The starting design is a 115-residue nanobody modelled against a VOC family protein from Sphingomonadaceae, with CDR2, CDR3 and part of its framework resting on a patch of strands and loops. Every structure and effect described here is a computational prediction, without experimental confirmation.

Target: MSSDEPPIGVTPILTVADSAAAAEFYKQAYGAIEVARMPANDGSRRIMHLRLVIGGSTLIVMDEFSDSASYGGGSVAPTDRNRTTVTLHLQVKDAASTWGAALDAGATIVVPMERQFWGELYGRVRDPSGHEWTIAQWMPD

Starting nanobody: EVQLVESGGGLVQAGESLRLSCAASGSSVADNLVGWYRQPPGKQREGVAAIFDDGETPYAESVKGRFAISKANAKNTVYLQMNSLRPEDTAVYYCKVYDNGLTYWGQGTQVTVSS

Numbering runs sequentially along each chain and follows no antibody scheme. The binder's framework Y37 and CDR2 residues A50, F52 and P58 gather around the target's aromatic F117, W118 and Y122, while D53 forms a salt bridge with target R124. In CDR3, Y98 lies against the target's V111 and P112 and hydrogen-bonds to its E114 and Q116, and G101 pairs backbone to backbone with its V110. Each round makes substitutions in the template, the best design so far.

## Round 1: P58V + N100S

It would seem that P58V + N100S leaves predicted affinity about where it was. Valine at 58 keeps proline's contact with target W118 and also reaches F117, while serine at 100, like asparagine, only grazes target I109 and V110. The extra contact brings no evident net benefit, and the template stays.

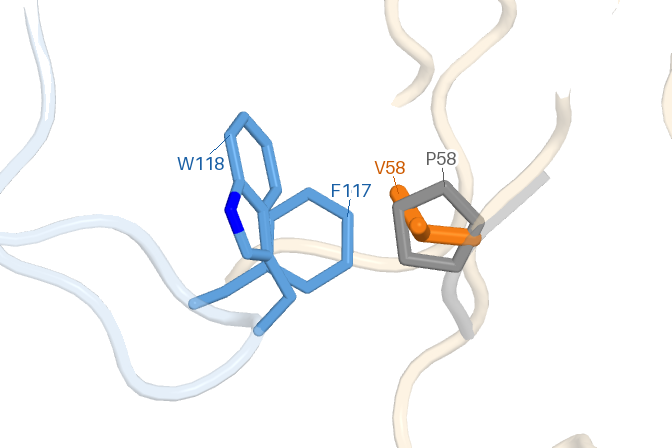
P58V beside target F117 and W118, with the old side chain in gray, the new one in orange and target residues in blue. Each close-up shows one of several predicted models, with close polar atoms joined by dashes; the text follows the consensus of the predictions, so the two can differ.

## Round 2: P58K + L102D

P58K + L102D registers as a predicted affinity gain and becomes the template. Lysine, whose long aliphatic stem can lie along a ring, meets target W118 just as proline did. Position 102 in CDR3 makes no lasting contact as either leucine or aspartate. The contacts therefore do not explain the gain, and neither substitution can claim it alone.

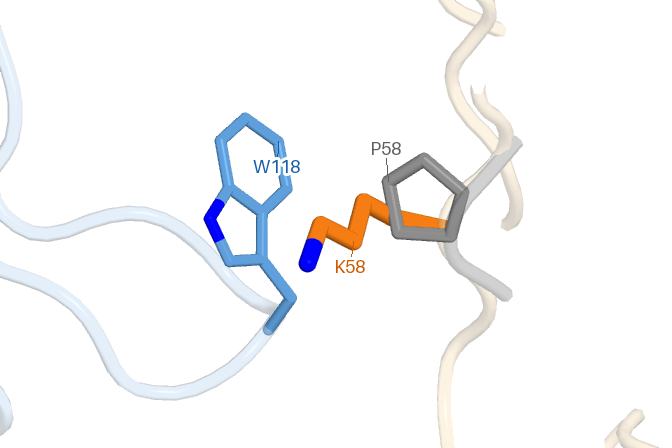
P58K next to target W118.

## Round 3: N32A + Y59M

Following N32A + Y59M, the target is expected to be bound about as well as by the template, which is kept. Alanine at 32 in CDR1 gives up a faint contact with target R83, and methionine at 59 in CDR2 brushes target F117 as tyrosine did. The binder's A60 settles against F117, and Y98 recovers its hydrogen bond to target Q116, which the template lacks, all to little net effect.

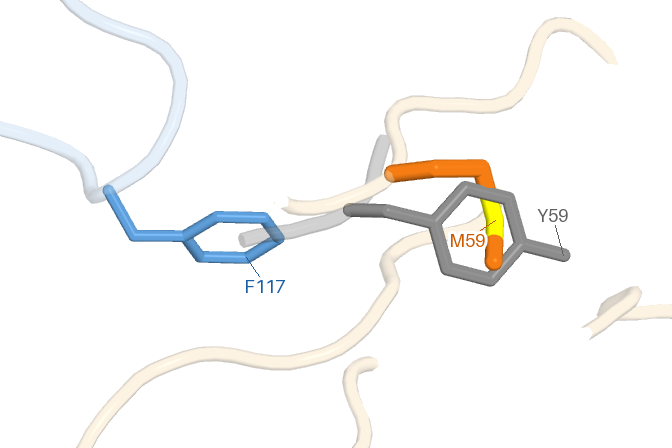
Y59M near target F117.

## Round 4: F52G + Y98T

F52G + Y98T appears to leave predicted affinity far lower, and is dropped. The complex can no longer be placed reliably, so there are no new contacts to read. In the template, F52 leans on target W118 and Y122, and Y98 covers target V111 and P112 while hydrogen-bonding to E114. Glycine has no side chain and threonine little reach, so removing both rings probably strips away too much buried surface.

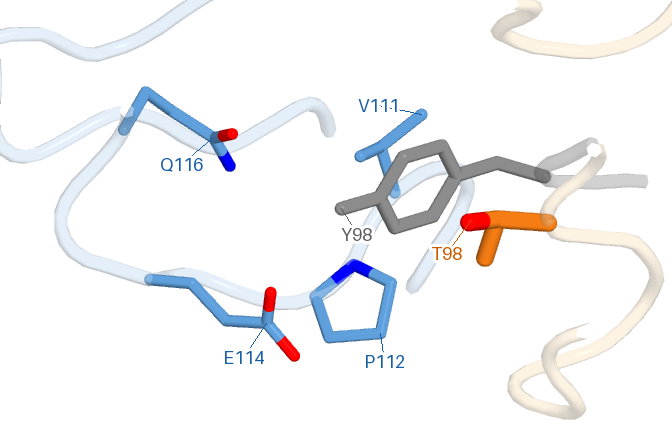
Y98T with target V111, P112, E114 and Q116.

## Round 5: Y59L + T103V

For Y59L + T103V, the prediction is an affinity gain, and this design becomes the template. Leucine at 59 still only skims target F117, and position 103 in CDR3 has no settled contact before or after. The binder's A60 meets F117 and Y98 regains its bond to target Q116, but both also happened in round 3 without benefit. The source of the gain is unclear.

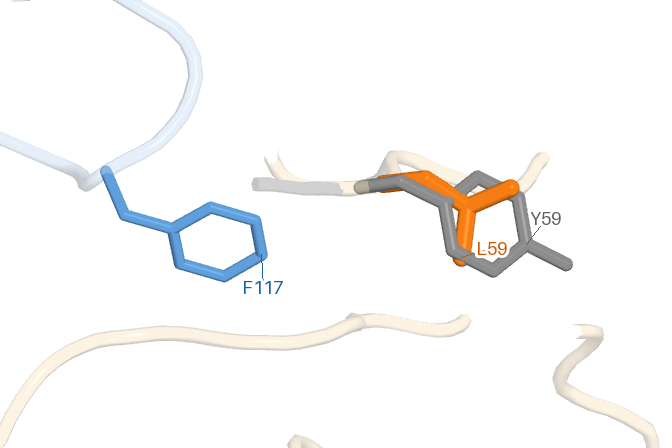
Y59L near target F117.

## Round 6: D31P + N32D + N100S

After D31P + N32D + N100S, the target is predicted to be bound more tightly, and all three carry forward. Proline at 31 loses a glancing contact with target R83. Position 32, unengaged in the template, now forms a salt bridge with that arginine and rests against target V110. The binder's D53 also reaches R83, and Y98 adds packing against target E114.

Two carboxylates now serve the target's R83 and R124, a plausible source of the gain, though N32D is not tested alone. S100 remains marginal beside target I109 and V110.

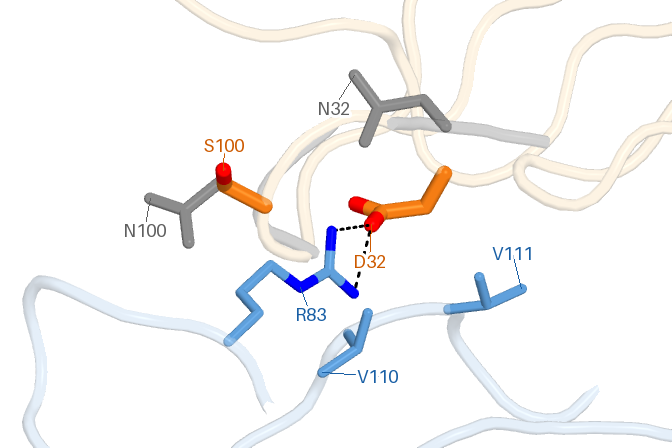
N32D + N100S with target R83, V110 and V111.

## Round 7: F52V + D53Q

It would seem that F52V + D53Q leaves modelled affinity far below the template's. Valine at 52 keeps target W118 but loses Y122. Neutral glutamine at 53 gives up both arginine salt bridges and instead touches and hydrogen-bonds to target T134, while Y98 loses its bond to target Q116. The binder has shifted, perhaps because two neighbouring anchors weaken together. The template stands.

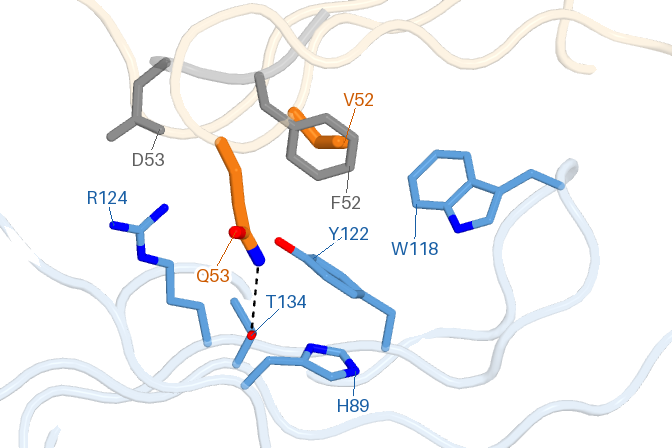
F52V + D53Q with target H89, W118, Y122, R124 and T134, the old binder laid onto the new pose.

## Round 8: D32T + K96E

D32T + K96E comes out as a large predicted affinity loss and is set aside. Threonine at 32 touches target V110, V111 and R124 but has no charge to pair with R83. In the template, K96 of CDR3 forms a salt bridge with target E114; glutamate there disengages and may be repelled. Y98 also loses its packing with E114 and its bond to target Q116. The added nonpolar contact apparently cannot make up for these losses.

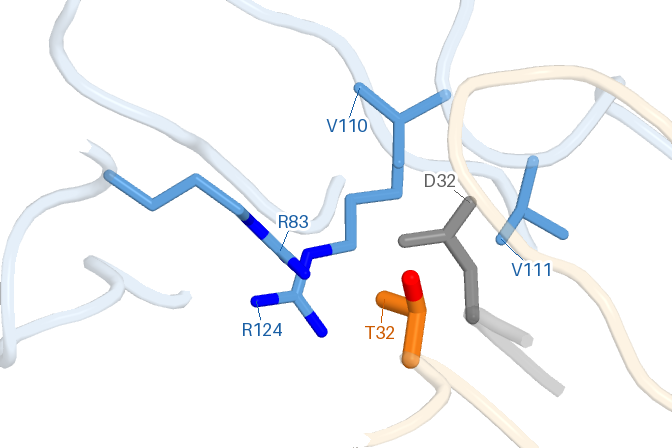
D32T among target R83, V110, V111 and R124.

## Round 9: D32N + K58P

Following D32N + K58P, which restores two starting residues, the target is expected to be bound far more weakly, so the template stays. Asparagine is nearly aspartate's shape, yet it holds neither target R83 nor V110, and D53 loses R83 as well. K58 lies against both target F117 and W118 in this template; proline keeps only W118, and the binder's A60 leaves F117. Charge at 32 may matter, but the aromatic patch suffers too.

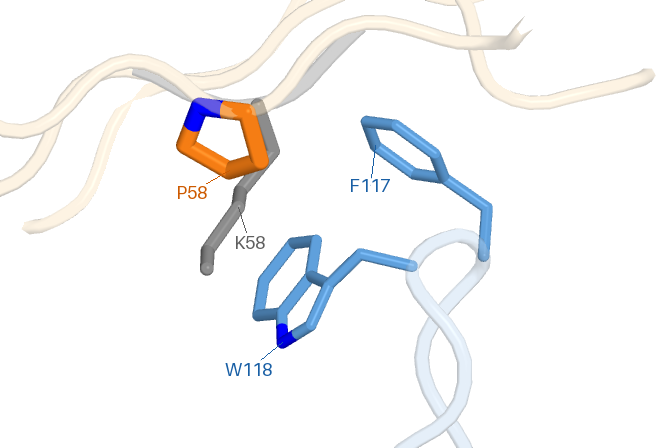
K58P beside target F117 and W118.

## Round 10: D32L + D53E + Y98W

D32L + D53E + Y98W seems to leave predicted affinity much lower, and is not kept. Leucine at 32 trades the salt bridge and the contact with target V110 for a slight brush with R83. The longer glutamate at 53 still pairs with target R124 but misses R83. Tryptophan at 98, bulkier and without tyrosine's hydroxyl, retains only target V111.

The binder's K96 also loses target E114, and K58 loses F117. A new hydrogen bond from the backbone of P31 to target R83 looks like poor compensation.

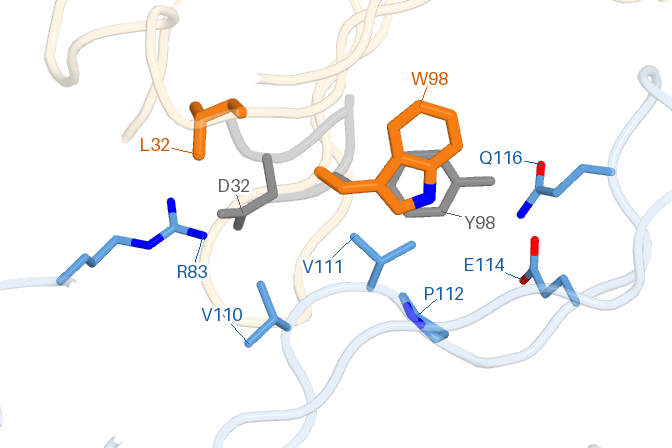
D32L + Y98W with target R83, V110, V111, P112, E114 and Q116.

## Round 11: D53I + K96A + G101V

With D53I + K96A + G101V, a large affinity loss is predicted, and the template is unchanged. No dependable binding arrangement emerges. Isoleucine and alanine remove the charges that paired with the target's R83, R124 and E114, while a branched valine at 101 could disturb the backbone pairing with target V110. Any of these might be responsible.

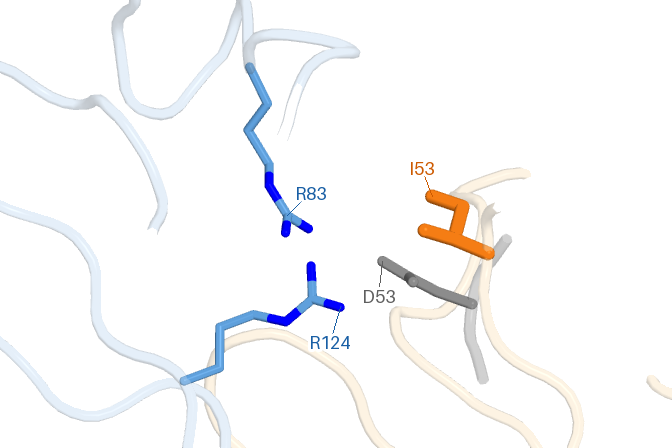
D53I with target R83 and R124.

## Round 12: L33F + K58L

After L33F + K58L, the target is predicted to be bound far less well, and the template is retained. L33 in CDR1 sits against target V111, whereas the larger phenylalanine meets W118 and Y122 instead. Its neighbour D32 leaves target R83 and V110 for V111, R124 and a hydrogen bond with Y122, and D53 also loses R83. Leucine at 58 keeps target W118 but not F117.

Both acids are still present, so this suggests that their placement matters as well as their charge.

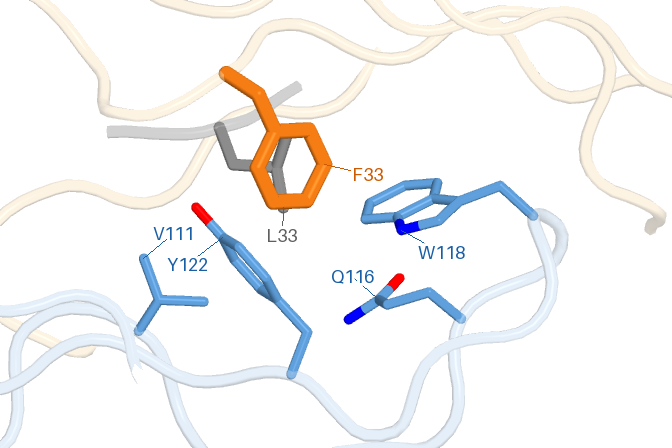
L33F among target V111, Q116, W118 and Y122.

## Round 13: A50L + L59Y + V103D

It would seem that A50L + L59Y + V103D leaves computed affinity far lower, so it goes no further. The binder's position becomes too uncertain to assign contacts. A50 sits against target F117 and W118, where leucine may not fit. V103 touches target P112 in this template, a nonpolar contact ill suited to aspartate. Tyrosine at 59, near target F117, is tolerated in earlier designs, so I suspect the other two more.

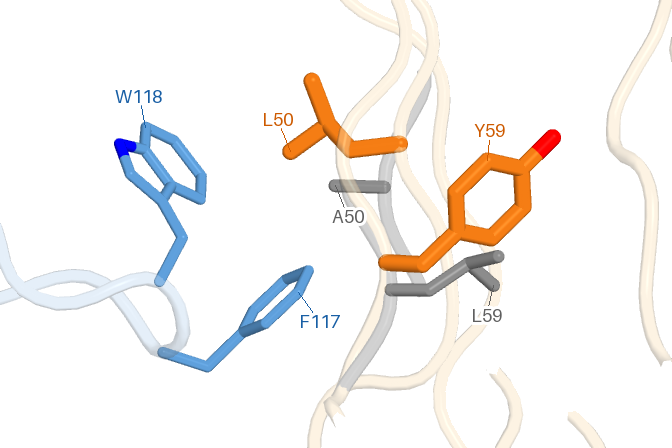
A50L + L59Y with target F117 and W118.

## Round 14: F52L + D53Q

F52L + D53Q registers as a predicted affinity loss, and the template holds. Leucine at 52 preserves contact with both target W118 and Y122, and the binder's L33 now reaches W118 too. Glutamine at 53 keeps target R83 and R124, but through hydrogen bonds in place of salt bridges.

The loss is milder than in round 7, which differs only in having valine at 52. Alongside Q53, then, leucine serves better than valine, probably because it still reaches Y122.

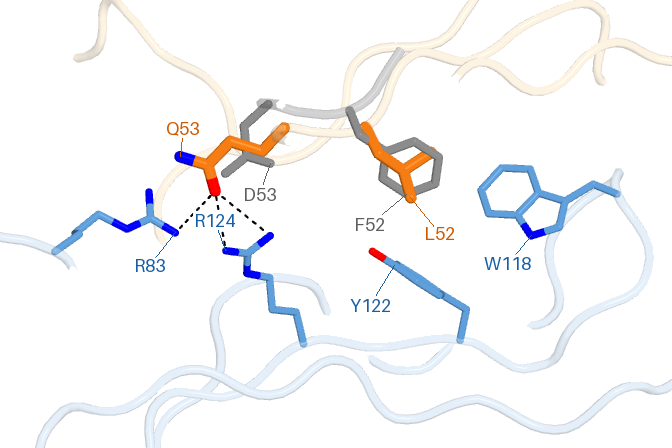
F52L + D53Q with target R83, W118, Y122 and R124.

## Round 15: D32N + L59R + Y98W

Following D32N + L59R + Y98W, the target is expected to be bound far more weakly, and the template remains. Asparagine at 32 touches target V110 and V111, but both its own salt bridge and that of D53 to target R83 are gone. Arginine at 59 only skirts target F117. Tryptophan at 98 again keeps just target V111, losing P112 and the hydrogen bonds to E114 and Q116.

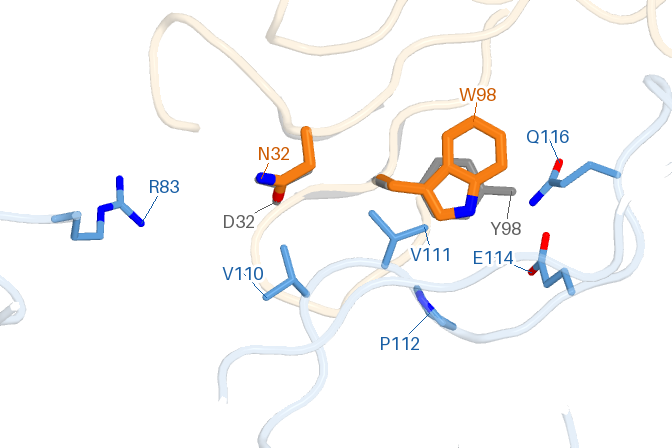
D32N + Y98W with target R83, V110, V111, P112, E114 and Q116.

## The final design

The best design is that of round 6, carrying D31P + N32D + P58K + Y59L + N100S + L102D + T103V. It is predicted to bind far better than the start, with moderate confidence in the modelled interface.

Final nanobody: EVQLVESGGGLVQAGESLRLSCAASGSSVAPDLVGWYRQPPGKQREGVAAIFDDGETKLAESVKGRFAISKANAKNTVYLQMNSLRPEDTAVYYCKVYDSGDVYWGQGTQVTVSS

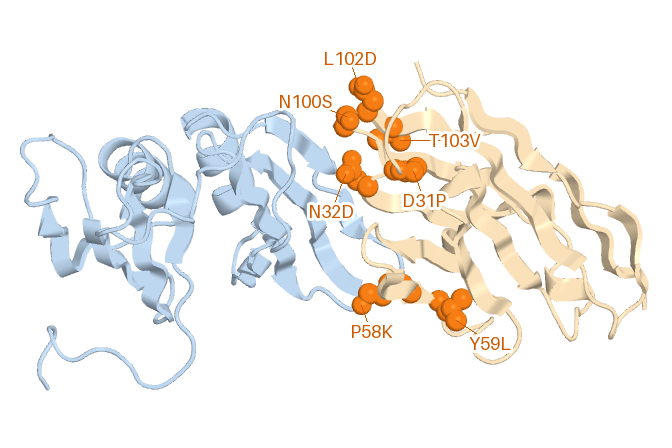
The final complex, with the target in pale blue, the binder in pale orange and side chains that differ from the start as orange spheres.

## What this target wants

Since substitutions always come in groups, these preferences are inferences. The predictions favor complementary charges: aspartates at binder positions 32 and 53 facing the target's R83 and R124, and lysine at 96 facing its E114.

Around the target's F117, W118 and Y122, they favor the binder's Y37, a small A50, a large hydrophobic F52, and K58 with A60 nearby. Along the target's V110 to Q116 stretch, they favor L33, backbone pairing through G101, a nonpolar V103, and above all Y98, which offers both a ring and a hydroxyl. Binder positions 59, 100 and 102 make little direct contact.

The changes to avoid, going by the predictions, are neutralizing or reversing those charges, shrinking 52, replacing Y98, and adding bulk at 33, 50 or 101. Every design that loses a salt bridge to target R83 is predicted to bind more weakly, whatever contacts it gains.